The zinc-binding protein from Pseudomonas modelled here, possibly as a single domain, poses a mixed chemical problem. Its site sets a row of acidic side chains beside a nonpolar patch, so a binder has to answer negative charge and cover greasy surface at once. Structures and outcomes alike are computed, each binding label being a prediction that rests on the score of a modelled interface, and nothing here is measured.

Target sequence: MITAMNTAVWEATEHGVGRLDVVLEGKTLEFEFDSPAMNIVGFEHVATSDEDKAKVAKARELLLKPNALFSIADAANCSATSVKLESPLFGDKDDDHDEHAKGGDADHHEHSEIHGHYKFVCDAPAVLKRLDLSQIFKTFPDTKKLQVQLISPGGQSGAEVIAANPTLKF

Starting binder, the first template: DEELLRAIKRLYELMREGKASEEEADYFYKLVQEYKKRAKEAGEMTQEVKRELREYERAYRLYKKLLRFEKARQQ

This is the structural model for those sequences.
């Protein structure tokens, strides 16, 4: 029987609230980031204006720099082995979908989301004592809260993280 | 499709509660892949279906990792 998962971390994302899964196993550190686009770029519509396109391009640039975004300690010597970003805003298709839907969506509200999956190999993972998420809140001020699940050999923990208290222990 | 979704949701709840066996979690994943296949073939991959599938696939990945860590901790 496994330790029950914290049910709060199974909650859907919403405006102001993103989700982050962190897995530390041996030398491997993984992050899975899920967020409504509103939390990252300040809107959810298709980016048609030059101003909106610039916001999307800037957000993509920042999300491609995970060491800074997640404040990964240099002493752990972590090297990214995979960085995958997916969102309709980036012009990307889902990796398991190669055609547009034929059934259509009856809702007039499309919820654009941004998904990031990051894998690292770290030479010295033991120095990873804290996960500091303050840079996410500074970088994306429309993100007010992160529902975080941290899984490591020490166990599973879930936490609601805000800018005022942005750290978790590994 | 209705029976398939009902089975998926039942197994999903067992996993959320930490009560699913590894065999039940693997079966859940097989059912999710069948649902995805049927939705693609029917042209019914709406944004809501995509979100639902992503959540199911995430649940499976996390649960499998938790099961692996639990086995290692018991050794």
């Amino acid at each position: 029987m496994i330790t029950a998962m914290n049910t709060a971390v199974w909650e859907a994302t919403e405006h102001g609230v993103g989700r982050l899964d962190v897995v530390l196993e041996g030398k491997t550190l993984e992050f899975e980031f899920d967020s409504p686009a509103m939390n990252i770029v300040g809107f959810e519509h298709v980016a048609t204006s030059d101003e909106d396109k610039a916001k999307v391009a800037k957000a993509r640039e920042l999300l491609l720099k995970p060491n800074a975004l997640f404040s990964i300690a240099d002493a752990a010597n972590c090297s990214a082995t995979s960085v995958k970003l997916e969102s309709p805003l980036f012009g990307d298709k889902d990796d398991d979908h190669d055609e547009h839907a034929k059934g259509g969506d009856a809702d007039h509200h499309e919820h654009s989301e941004i998904h990031g999956h990051y894998k690292f190999v770290c030479d010295a993972p033991a120095v990873l004592k804290r996960l500091d998420l303050s840079q996410i809140f500074k970088t994306f001020p429309d993100t007010k809260k992160l529902q975080v699940q941290l899984i490591s050999p020490g166990g599973q923990s879930g936490a609601e993280v805000i800018a005022a208290n942005p750290t978790l222990k590994f | 499709d209705e029976e398939l979704l009902r089975a998926i949701k039942r197994l999903y709840e067992l996993m959320r509660e930490g009560k699913a066996s590894e065999e039940e979690a693997d079966y859940f994943y097989k059912l999710v892949q069948e649902y995805k296949k049927r939705a693609k073939e029917a042209g019914e991959m709406t944004q809501e279906v995509k979100r639902e599938l992503r959540e199911y696939e995430r649940a499976y990945r996390l649960y499998k990792k938790l099961l692996r860590f639990e086995k290692a901790r018991q050794q």

On the target, Asp21, Glu25, Glu30, Glu32, Asp34 and Glu113 lie in strands and supply the negative charge, with Arg19 as a basic exception. Ile2, Met5 and Trp10, in loops, and Val23 and Ile151, in strands, supply the nonpolar surface. The binder is a 75-residue helical protein that meets the site mostly through its third helix. There, Arg51, Arg58, Arg61 and Arg68 pair with acids, while Leu62, Tyr63, Leu66 and Phe69 cover nonpolar groups. Each mutant below is compared with the template, the best design so far.

### Mutant 1: positions 54 and 73

Against the target, the variant with Arg54 to Thr and Arg73 to Asp is predicted to perform worse than the template. Both residues sit in helix 3. In the template, Arg54 lies against the target's His115 and hydrogen-bonds to it, while Arg73 has no steady contact. The mutant has no reliable modelled placement, so its new contacts cannot be read. Replacing two positive charges with a neutral and a negative side chain probably suits this acidic site poorly. The template stays.

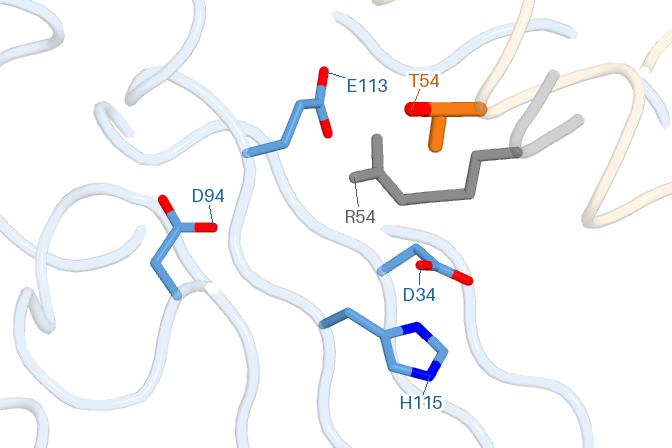
Arg54 to Thr near target residues Asp34, Asp94, Glu113 and His115, with the old side chain in gray, the new one in orange and the target's residues in blue. The close-ups each come from a single predicted structure, whose polar contacts are dashed; the description keeps to bonds found in a majority of the models.

### Mutant 2: positions 45 and 58

What happens to predicted binding with Met45 to Ile and Arg58 to Asn is that it goes down. Met45, in a loop, has no steady target contact. Arg58, in helix 3, forms a salt bridge with the target's Asp21, hydrogen-bonds to the backbone of Val9 and lies against Arg19, despite the like charge. The model finds no dependable pose for the mutant. Asn cannot supply the charge that Asp21 loses, a likely contributor to the drop. The template is unchanged.

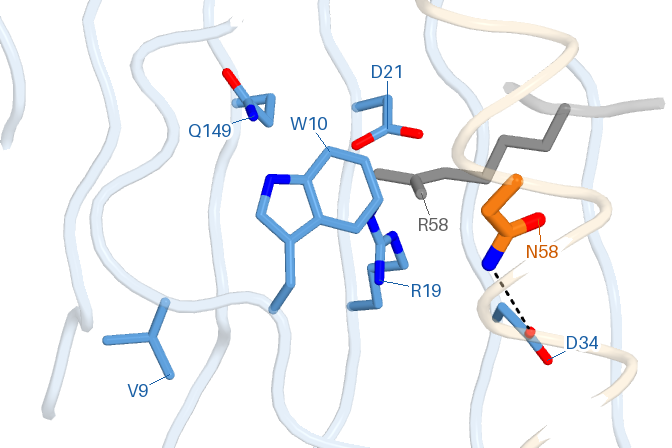
Arg58 to Asn, with target residues Val9, Trp10, Arg19 and Asp21 among those drawn.

### Mutant 3: positions 57, 59 and 68

If we introduce Glu57 to Lys, Ala59 to Val and Arg68 to Phe, all in helix 3, what we will see is steady predicted binding. Residue 57 touches nothing steadily before or after, and Val59 keeps Ala59's contact with the target's Trp10. Phe68 only grazes Glu25, where Arg68 forms a salt bridge. Elsewhere, binder Arg61 gains a salt bridge with Glu30, and Arg58 and Leu62 reach Trp10. The new charge pair may offset the lost one. The template is kept.

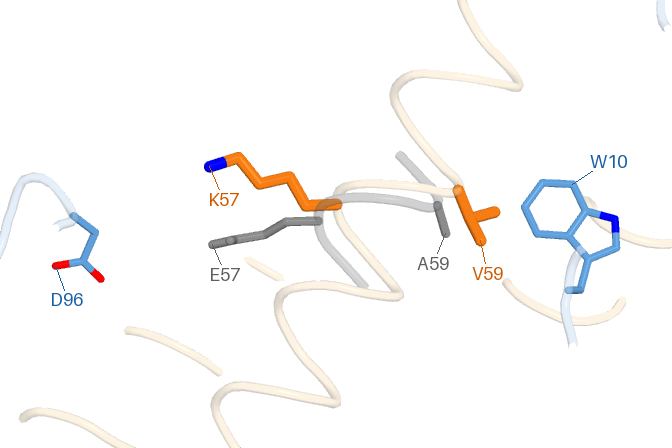
Ala59 to Val and Glu57 to Lys, with target residues Trp10 and Asp96.

### Mutant 4: positions 62, 63 and 66

The predicted grip of the variant with Leu62 to Gln, Tyr63 to Asp and Leu66 to Pro loosens severely. These helix 3 residues cover the nonpolar patch: Leu62 meets the target's Met5 and Asp21, Tyr63 meets Ile2, and Leu66 meets Ile2, Met5, Ile151 and Gln156. With all three replaced, no trustworthy pose remains. Polar side chains are a poor match for this greasy surface, and proline tends to break helices, so the edits plausibly do harm together. Their shares cannot be separated. The template stands.

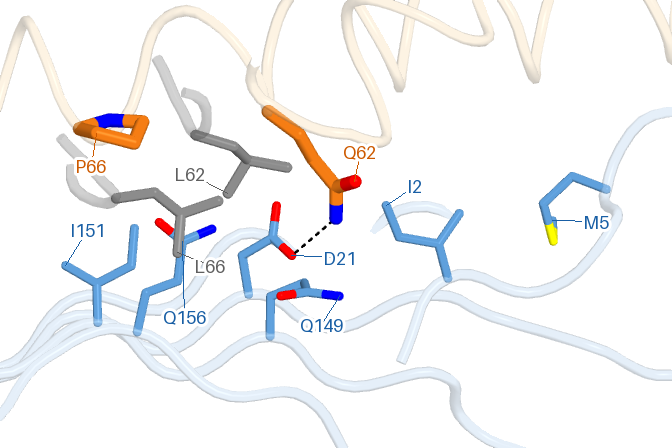
Leu62 to Gln and Leu66 to Pro, with target residues Ile2, Met5, Asp21 and Ile151 among those drawn.

### Mutant 5: positions 16, 55 and 70

Against the target, the variant with Arg16 to Glu, Glu55 to Leu and Glu70 to Arg is predicted to perform worse than the template. Arg16, in helix 1, lies on the target's Trp10; Glu16 only brushes Ile2 and Thr3. In helix 3, Glu55 forms a salt bridge with Arg19 that Leu55 cannot replace, and Arg70 loses Glu70's contact with Ile2. The binder also shifts, and Leu62 leaves Met5. The lost charge pair at Arg19 is a reasonable partial explanation. The template remains.

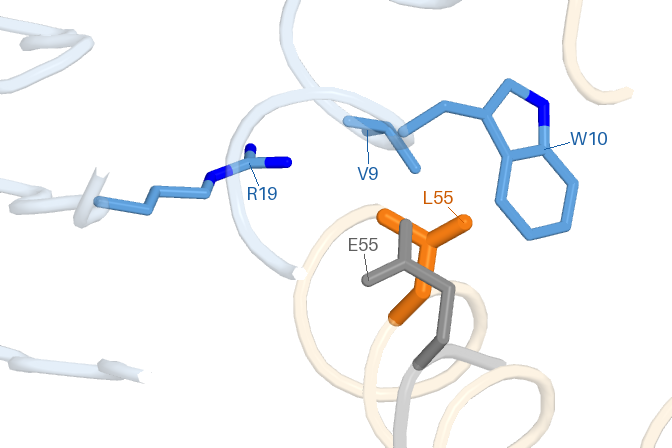
Glu55 to Leu, with target residues Val9, Trp10 and Arg19.

### Mutant 6: positions 67 and 68

What happens to predicted binding with Leu67 to Val and Arg68 to Asn is that it stays put. In helix 3, Val67 gives up Leu67's contact with the target's Ile2, and Asn68 gives up Arg68's salt bridge with Glu25. The pose shifts, Leu62 leaves Met5, and binder Glu55 comes near Asp34, a like charge. The contacts alone would suggest a loss, so they do not explain the even result. The template carries on.

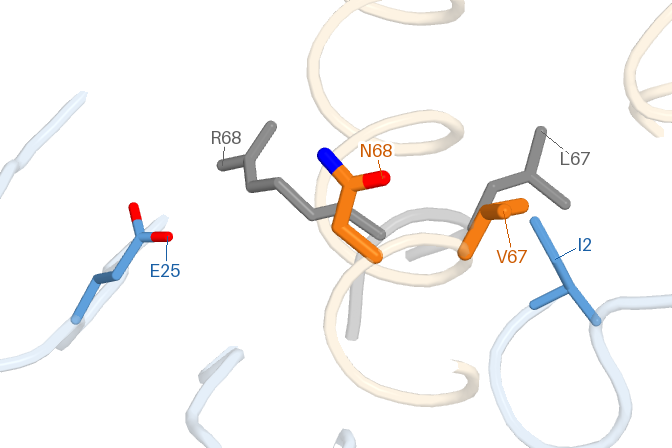
Leu67 to Val and Arg68 to Asn, with target residues Ile2 and Glu25.

### Mutant 7: positions 62, 65 and 67

If we introduce Leu62 to Met, Lys65 to Met and Leu67 to Gln in helix 3, what we will see is looser predicted binding. Met62 keeps the target's Met5 and Asp21 and adds Val23 and Ile151. Met65 still covers Val23, as Lys65 does, and Gln67 still touches Ile2. Contact is therefore not what is missing. The loss of Lys65's positive charge near several acids may matter, though the three edits cannot be told apart. The template is retained.

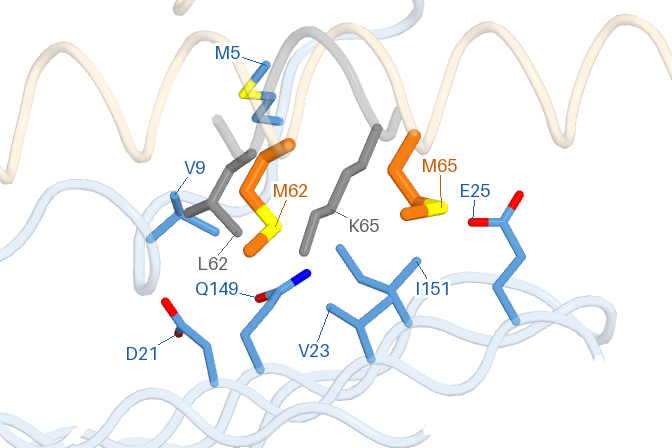
Leu62 to Met and Lys65 to Met, with target residues Met5, Asp21, Val23 and Ile151 among those drawn.

### Mutant 8: positions 16, 47 and 54

The predicted grip of the variant with Arg16 to Asp, Gln47 to Arg and Arg54 to His tightens. In helix 1, Asp16 gives up Arg16's contact with the target's Trp10, and its backbone hydrogen-bonds to that of Met5. In helix 3, residue 47 moves from grazing Glu110 to grazing His109. His54 keeps contact with His115 and gains a hydrogen bond to Asp34, while binder Phe69 reaches Val23. The new polar link to Asp34 may help, but no edit is isolated. This mutant becomes the template.

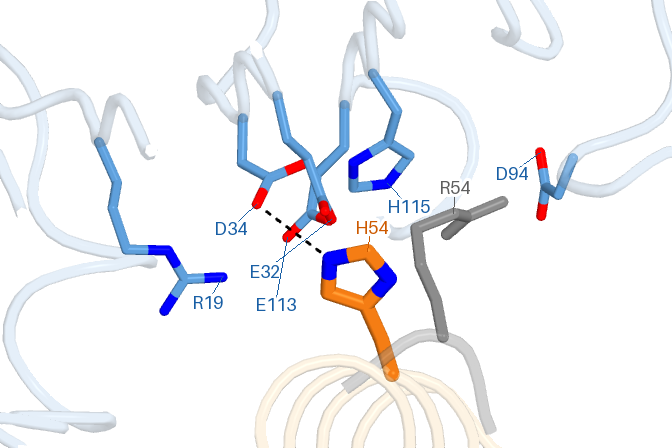
Arg54 to His, with target residues Glu32, Asp34, Glu113 and His115 among those drawn.

### Mutant 9: positions 55, 65 and 69

Against the target, the variant with Glu55 to Arg, Lys65 to Met and Phe69 to Gly is predicted to perform far worse than the template. All three lie in helix 3. Glu55 pairs with the target's Arg19, Lys65 covers Val23 and pairs with Glu30, and Phe69 covers Val23, Glu25, Ile151, Ser152 and Pro153. No credible pose survives the edits. Arg55 would set like charge against Arg19, one probable cost among several. The template holds.

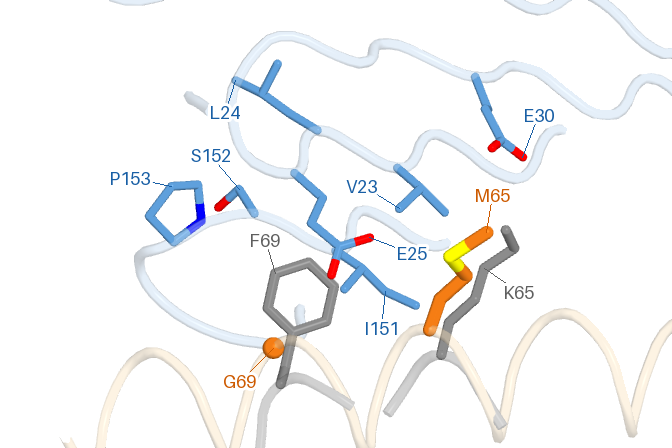
Phe69 to Gly and Lys65 to Met, with target residues Val23, Glu25, Glu30 and Ile151 among those drawn.

### Mutant 10: positions 1 and 17

What happens to predicted binding with Asp1 to Asn and Glu17 to Ala is that it goes down. Asp1, in a loop, touches nothing steadily before or after. Glu17, in helix 1, only skims the target's Ile2 and Ala4, and Ala17 loses even that. The pose shifts, with Tyr63 leaving Met5 and Phe69 leaving Val23. Those losses accompany the drop, but the contacts do not show why such peripheral edits would cause them. The template stays in place.

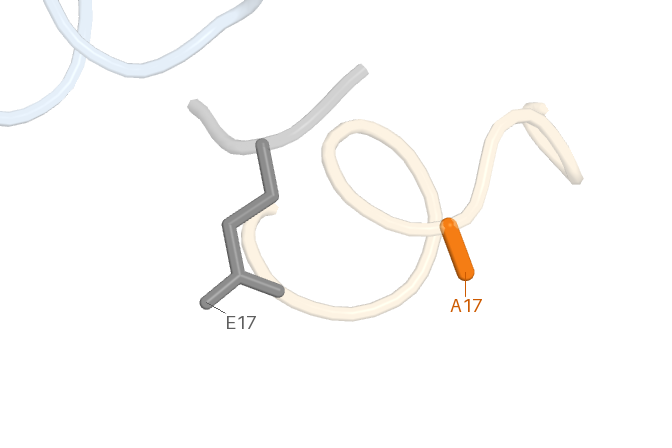
Glu17 to Ala, with the old binder laid onto the new pose and no target residue close enough to be drawn.

### Mutant 11: positions 43, 59 and 73

If we introduce Gly43 to Pro, Ala59 to Leu and Arg73 to Val, what we will see is far looser predicted binding. Gly43, in a loop, grazes the target's Lys102. In helix 3, Ala59 grazes Met5 and Arg73 grazes Pro153. These light contacts give way to a mutant with no settled pose. Proline's rigidity in the loop may disturb the fold, but the contacts cannot single out a cause. The template is not replaced.

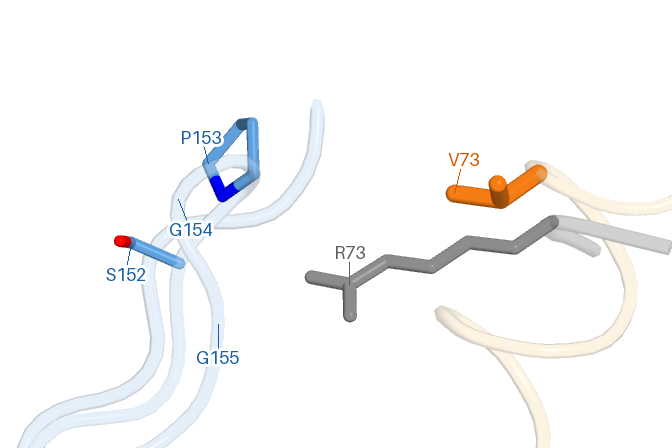
Arg73 to Val, with target residues Ser152, Pro153, Gly154 and Gly155.

### Mutant 12: positions 50, 59 and 68

The predicted grip of the variant with Lys50 to Glu, Ala59 to Lys and Arg68 to Met neither tightens nor loosens. All three sites are in helix 3. Residue 50 has no steady contact either way, Lys59 settles against the target's Met5, and Met68 covers Glu25 without Arg68's salt bridge. As the pose shifts, Lys65 trades its salt bridge with Glu30 for one with Glu25, while Tyr63 leaves Met5 and Phe69 leaves Val23. Lys65 may make good the charge lost at Glu25. The template continues.

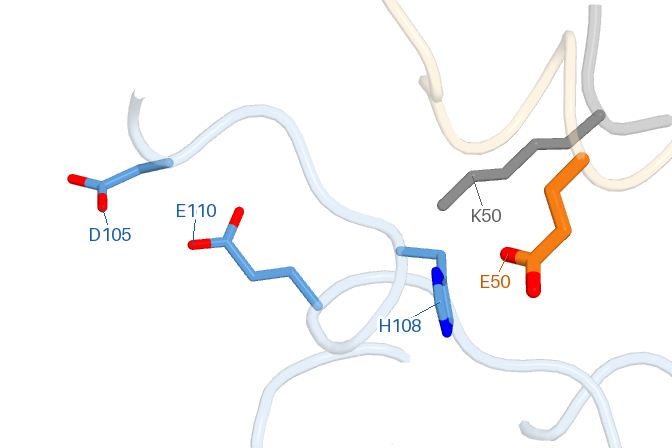
Lys50 to Glu, with target residues Asp105, His108 and Glu110.

### Mutant 13: positions 7, 54 and 59

Against the target, the variant with Ala7 to Glu, His54 to Arg and Ala59 to Ile is predicted to perform on par with the template. Residue 7, in helix 1, has no steady contact in either form. In helix 3, Arg54 keeps the target's His115 but exchanges His54's hydrogen bond to Asp34 for a salt bridge with Glu86, and Ile59 rests on Met5. Asp16 gains a hydrogen bond to the backbone of Thr7, and Phe69 leaves Val23. Either side chain at 54 can engage an acid, which may be why little changes. The template persists.

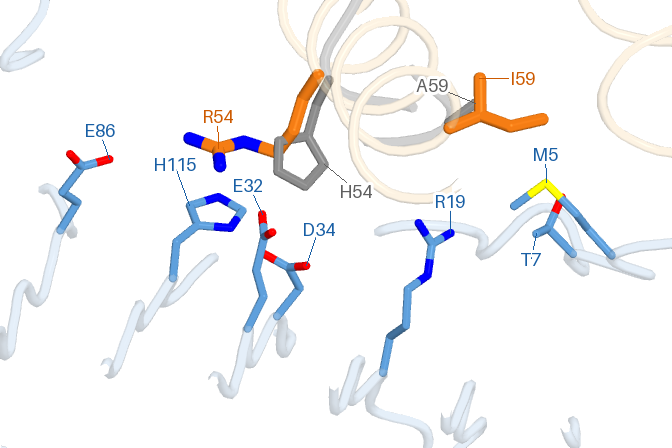
His54 to Arg and Ala59 to Ile, with target residues Met5, Asp34, Glu86 and His115 among those drawn.

### Mutant 14: positions 59 and 62

What happens to predicted binding with Ala59 to Pro and Leu62 to Met is that it goes down sharply. In helix 3, Ala59 grazes the target's Met5, and Leu62 lies on Met5 and Asp21. The mutant yields no convincing pose. Proline within a helix is the likelier culprit, since Met is also nonpolar, but the pair is not separated. The template is still the one to build on.

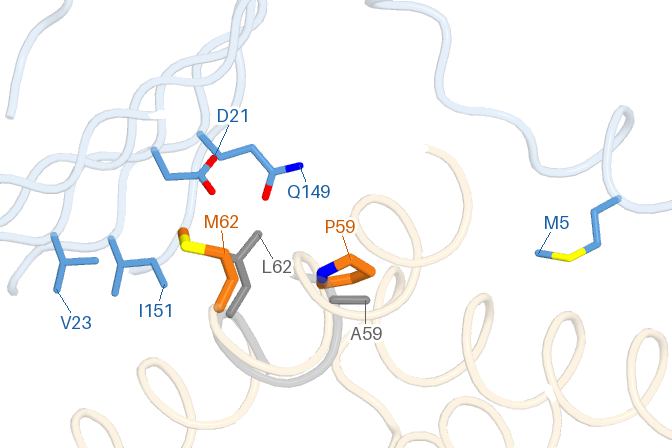
Leu62 to Met and Ala59 to Pro, with target residues Met5, Asp21, Val23 and Ile151 among those drawn.

### Mutant 15: positions 17, 39 and 65

If we introduce Glu17 to Ala, Ala39 to Met and Lys65 to Tyr, what we will see is tighter predicted binding. Ala17, in helix 1, loses a faint touch on the target's Ile2 and Ala4, and residue 39, in helix 2, has no steady contact before or after. In helix 3, Lys65 covers Val23 and pairs with Glu30; Tyr65 covers Val23 and Glu25 and hydrogen-bonds to Glu30. A side chain both aromatic and polar plausibly suits this mixed spot. This mutant becomes the template.

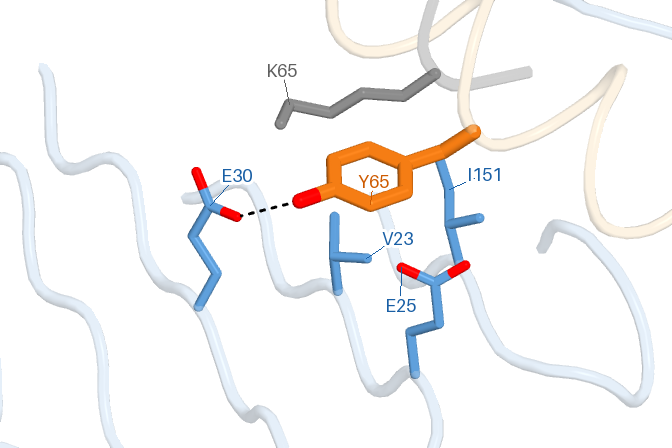
Lys65 to Tyr, with target residues Val23, Glu25, Glu30 and Ile151.

### Mutant 16: positions 59 and 69

The predicted grip of the variant with Ala59 to Met and Phe69 to Ala tightens. Both sites are in helix 3. Met59 lies on the target's Met5 and Thr7, where Ala59 only grazes Met5. Ala69 keeps a faint touch on Ser152 and gives up Phe69's contacts with Glu25, Ile151 and Pro153, while Tyr65 now reaches Ile151. The longer nonpolar side chain at 59 may help cover Met5, though the edits are not separated. This mutant becomes the template.

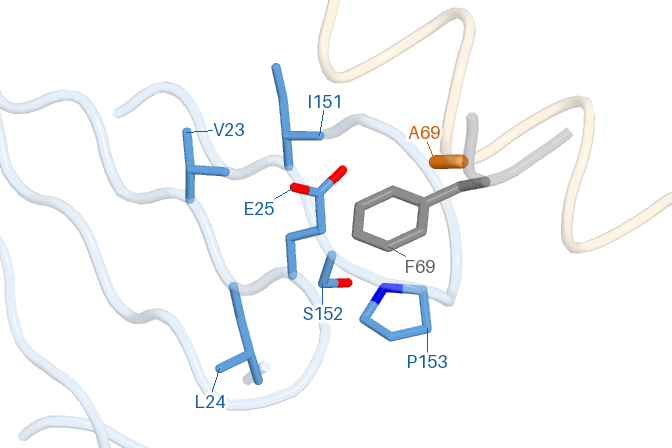
Phe69 to Ala, with target residues Glu25, Ile151, Ser152 and Pro153 among those drawn.

### Mutant 17: positions 61 and 63

Against the target, the variant with Arg61 to Gln and Tyr63 to Phe is predicted to perform far worse than the template. In helix 3, Arg61 forms a salt bridge with the target's Glu32, and Tyr63 covers Ile2 and Met5. Neither replacement makes steady contact. The pose shifts, costing Asp16's backbone link to Met5, Arg58's packing against Asp21 and Arg73's hydrogen bond to the backbone of Pro153. Losing the positive charge opposite Glu32 probably contributes. The template is unchanged.

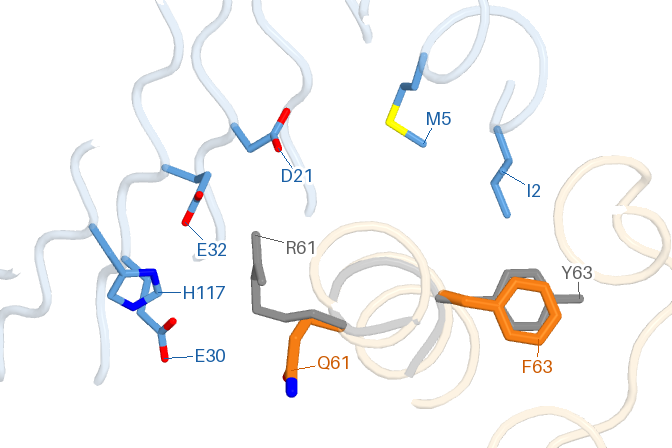
Tyr63 to Phe and Arg61 to Gln, with target residues Ile2, Met5, Glu30 and Glu32 among those drawn.

### The final design and what the site favors

The best design overall is the template set by mutant 16, predicted to bind far better than the starting binder.

Final design: DEELLRAIKRLYELMDAGKASEEEADYFYKLVQEYKKRMKEAGEMTREVKRELHEYERMYRLYKYLLRAEKARQQ

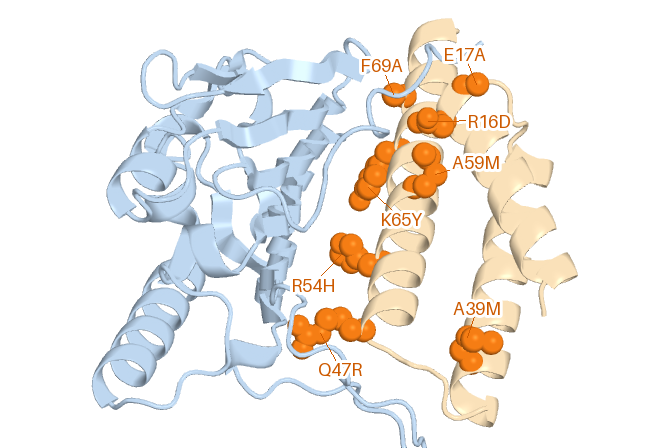
The whole final complex, with the target in pale blue, the binder in pale orange and the side chains that differ from the start as orange spheres.

The predictions favor a third helix that alternates between two tasks. For the acids, they favor positive charge at 58 and 61, facing Asp21 and Glu32; Arg51, never edited, pairs with Glu113. Position 54 accepts His or Arg, while Thr appears only in a losing mutant. Glu55 suits Arg19, and both replacements, Leu and Arg, accompany losses.

For the nonpolar patch, the predictions favor Leu at 62 and 66 and Tyr at 63, though every edit there is tested in company. At 65, Tyr serves both tasks, whereas Met appears only in losing mutants. Position 59 tolerates Val, Ile and Lys and appears in a winning mutant as Met. Position 68 is forgiving: Phe, Asn and Met all leave predicted binding about level. Phe69 also seems dispensable, since Ala replaces it in a winning mutant.

What the predictions advise against is proline within helix 3, polar or acidic replacements across the 62, 63 and 66 surface, and the loss of Arg where an acid waits opposite. Most of these lessons come from combined edits, so they remain tendencies to test singly.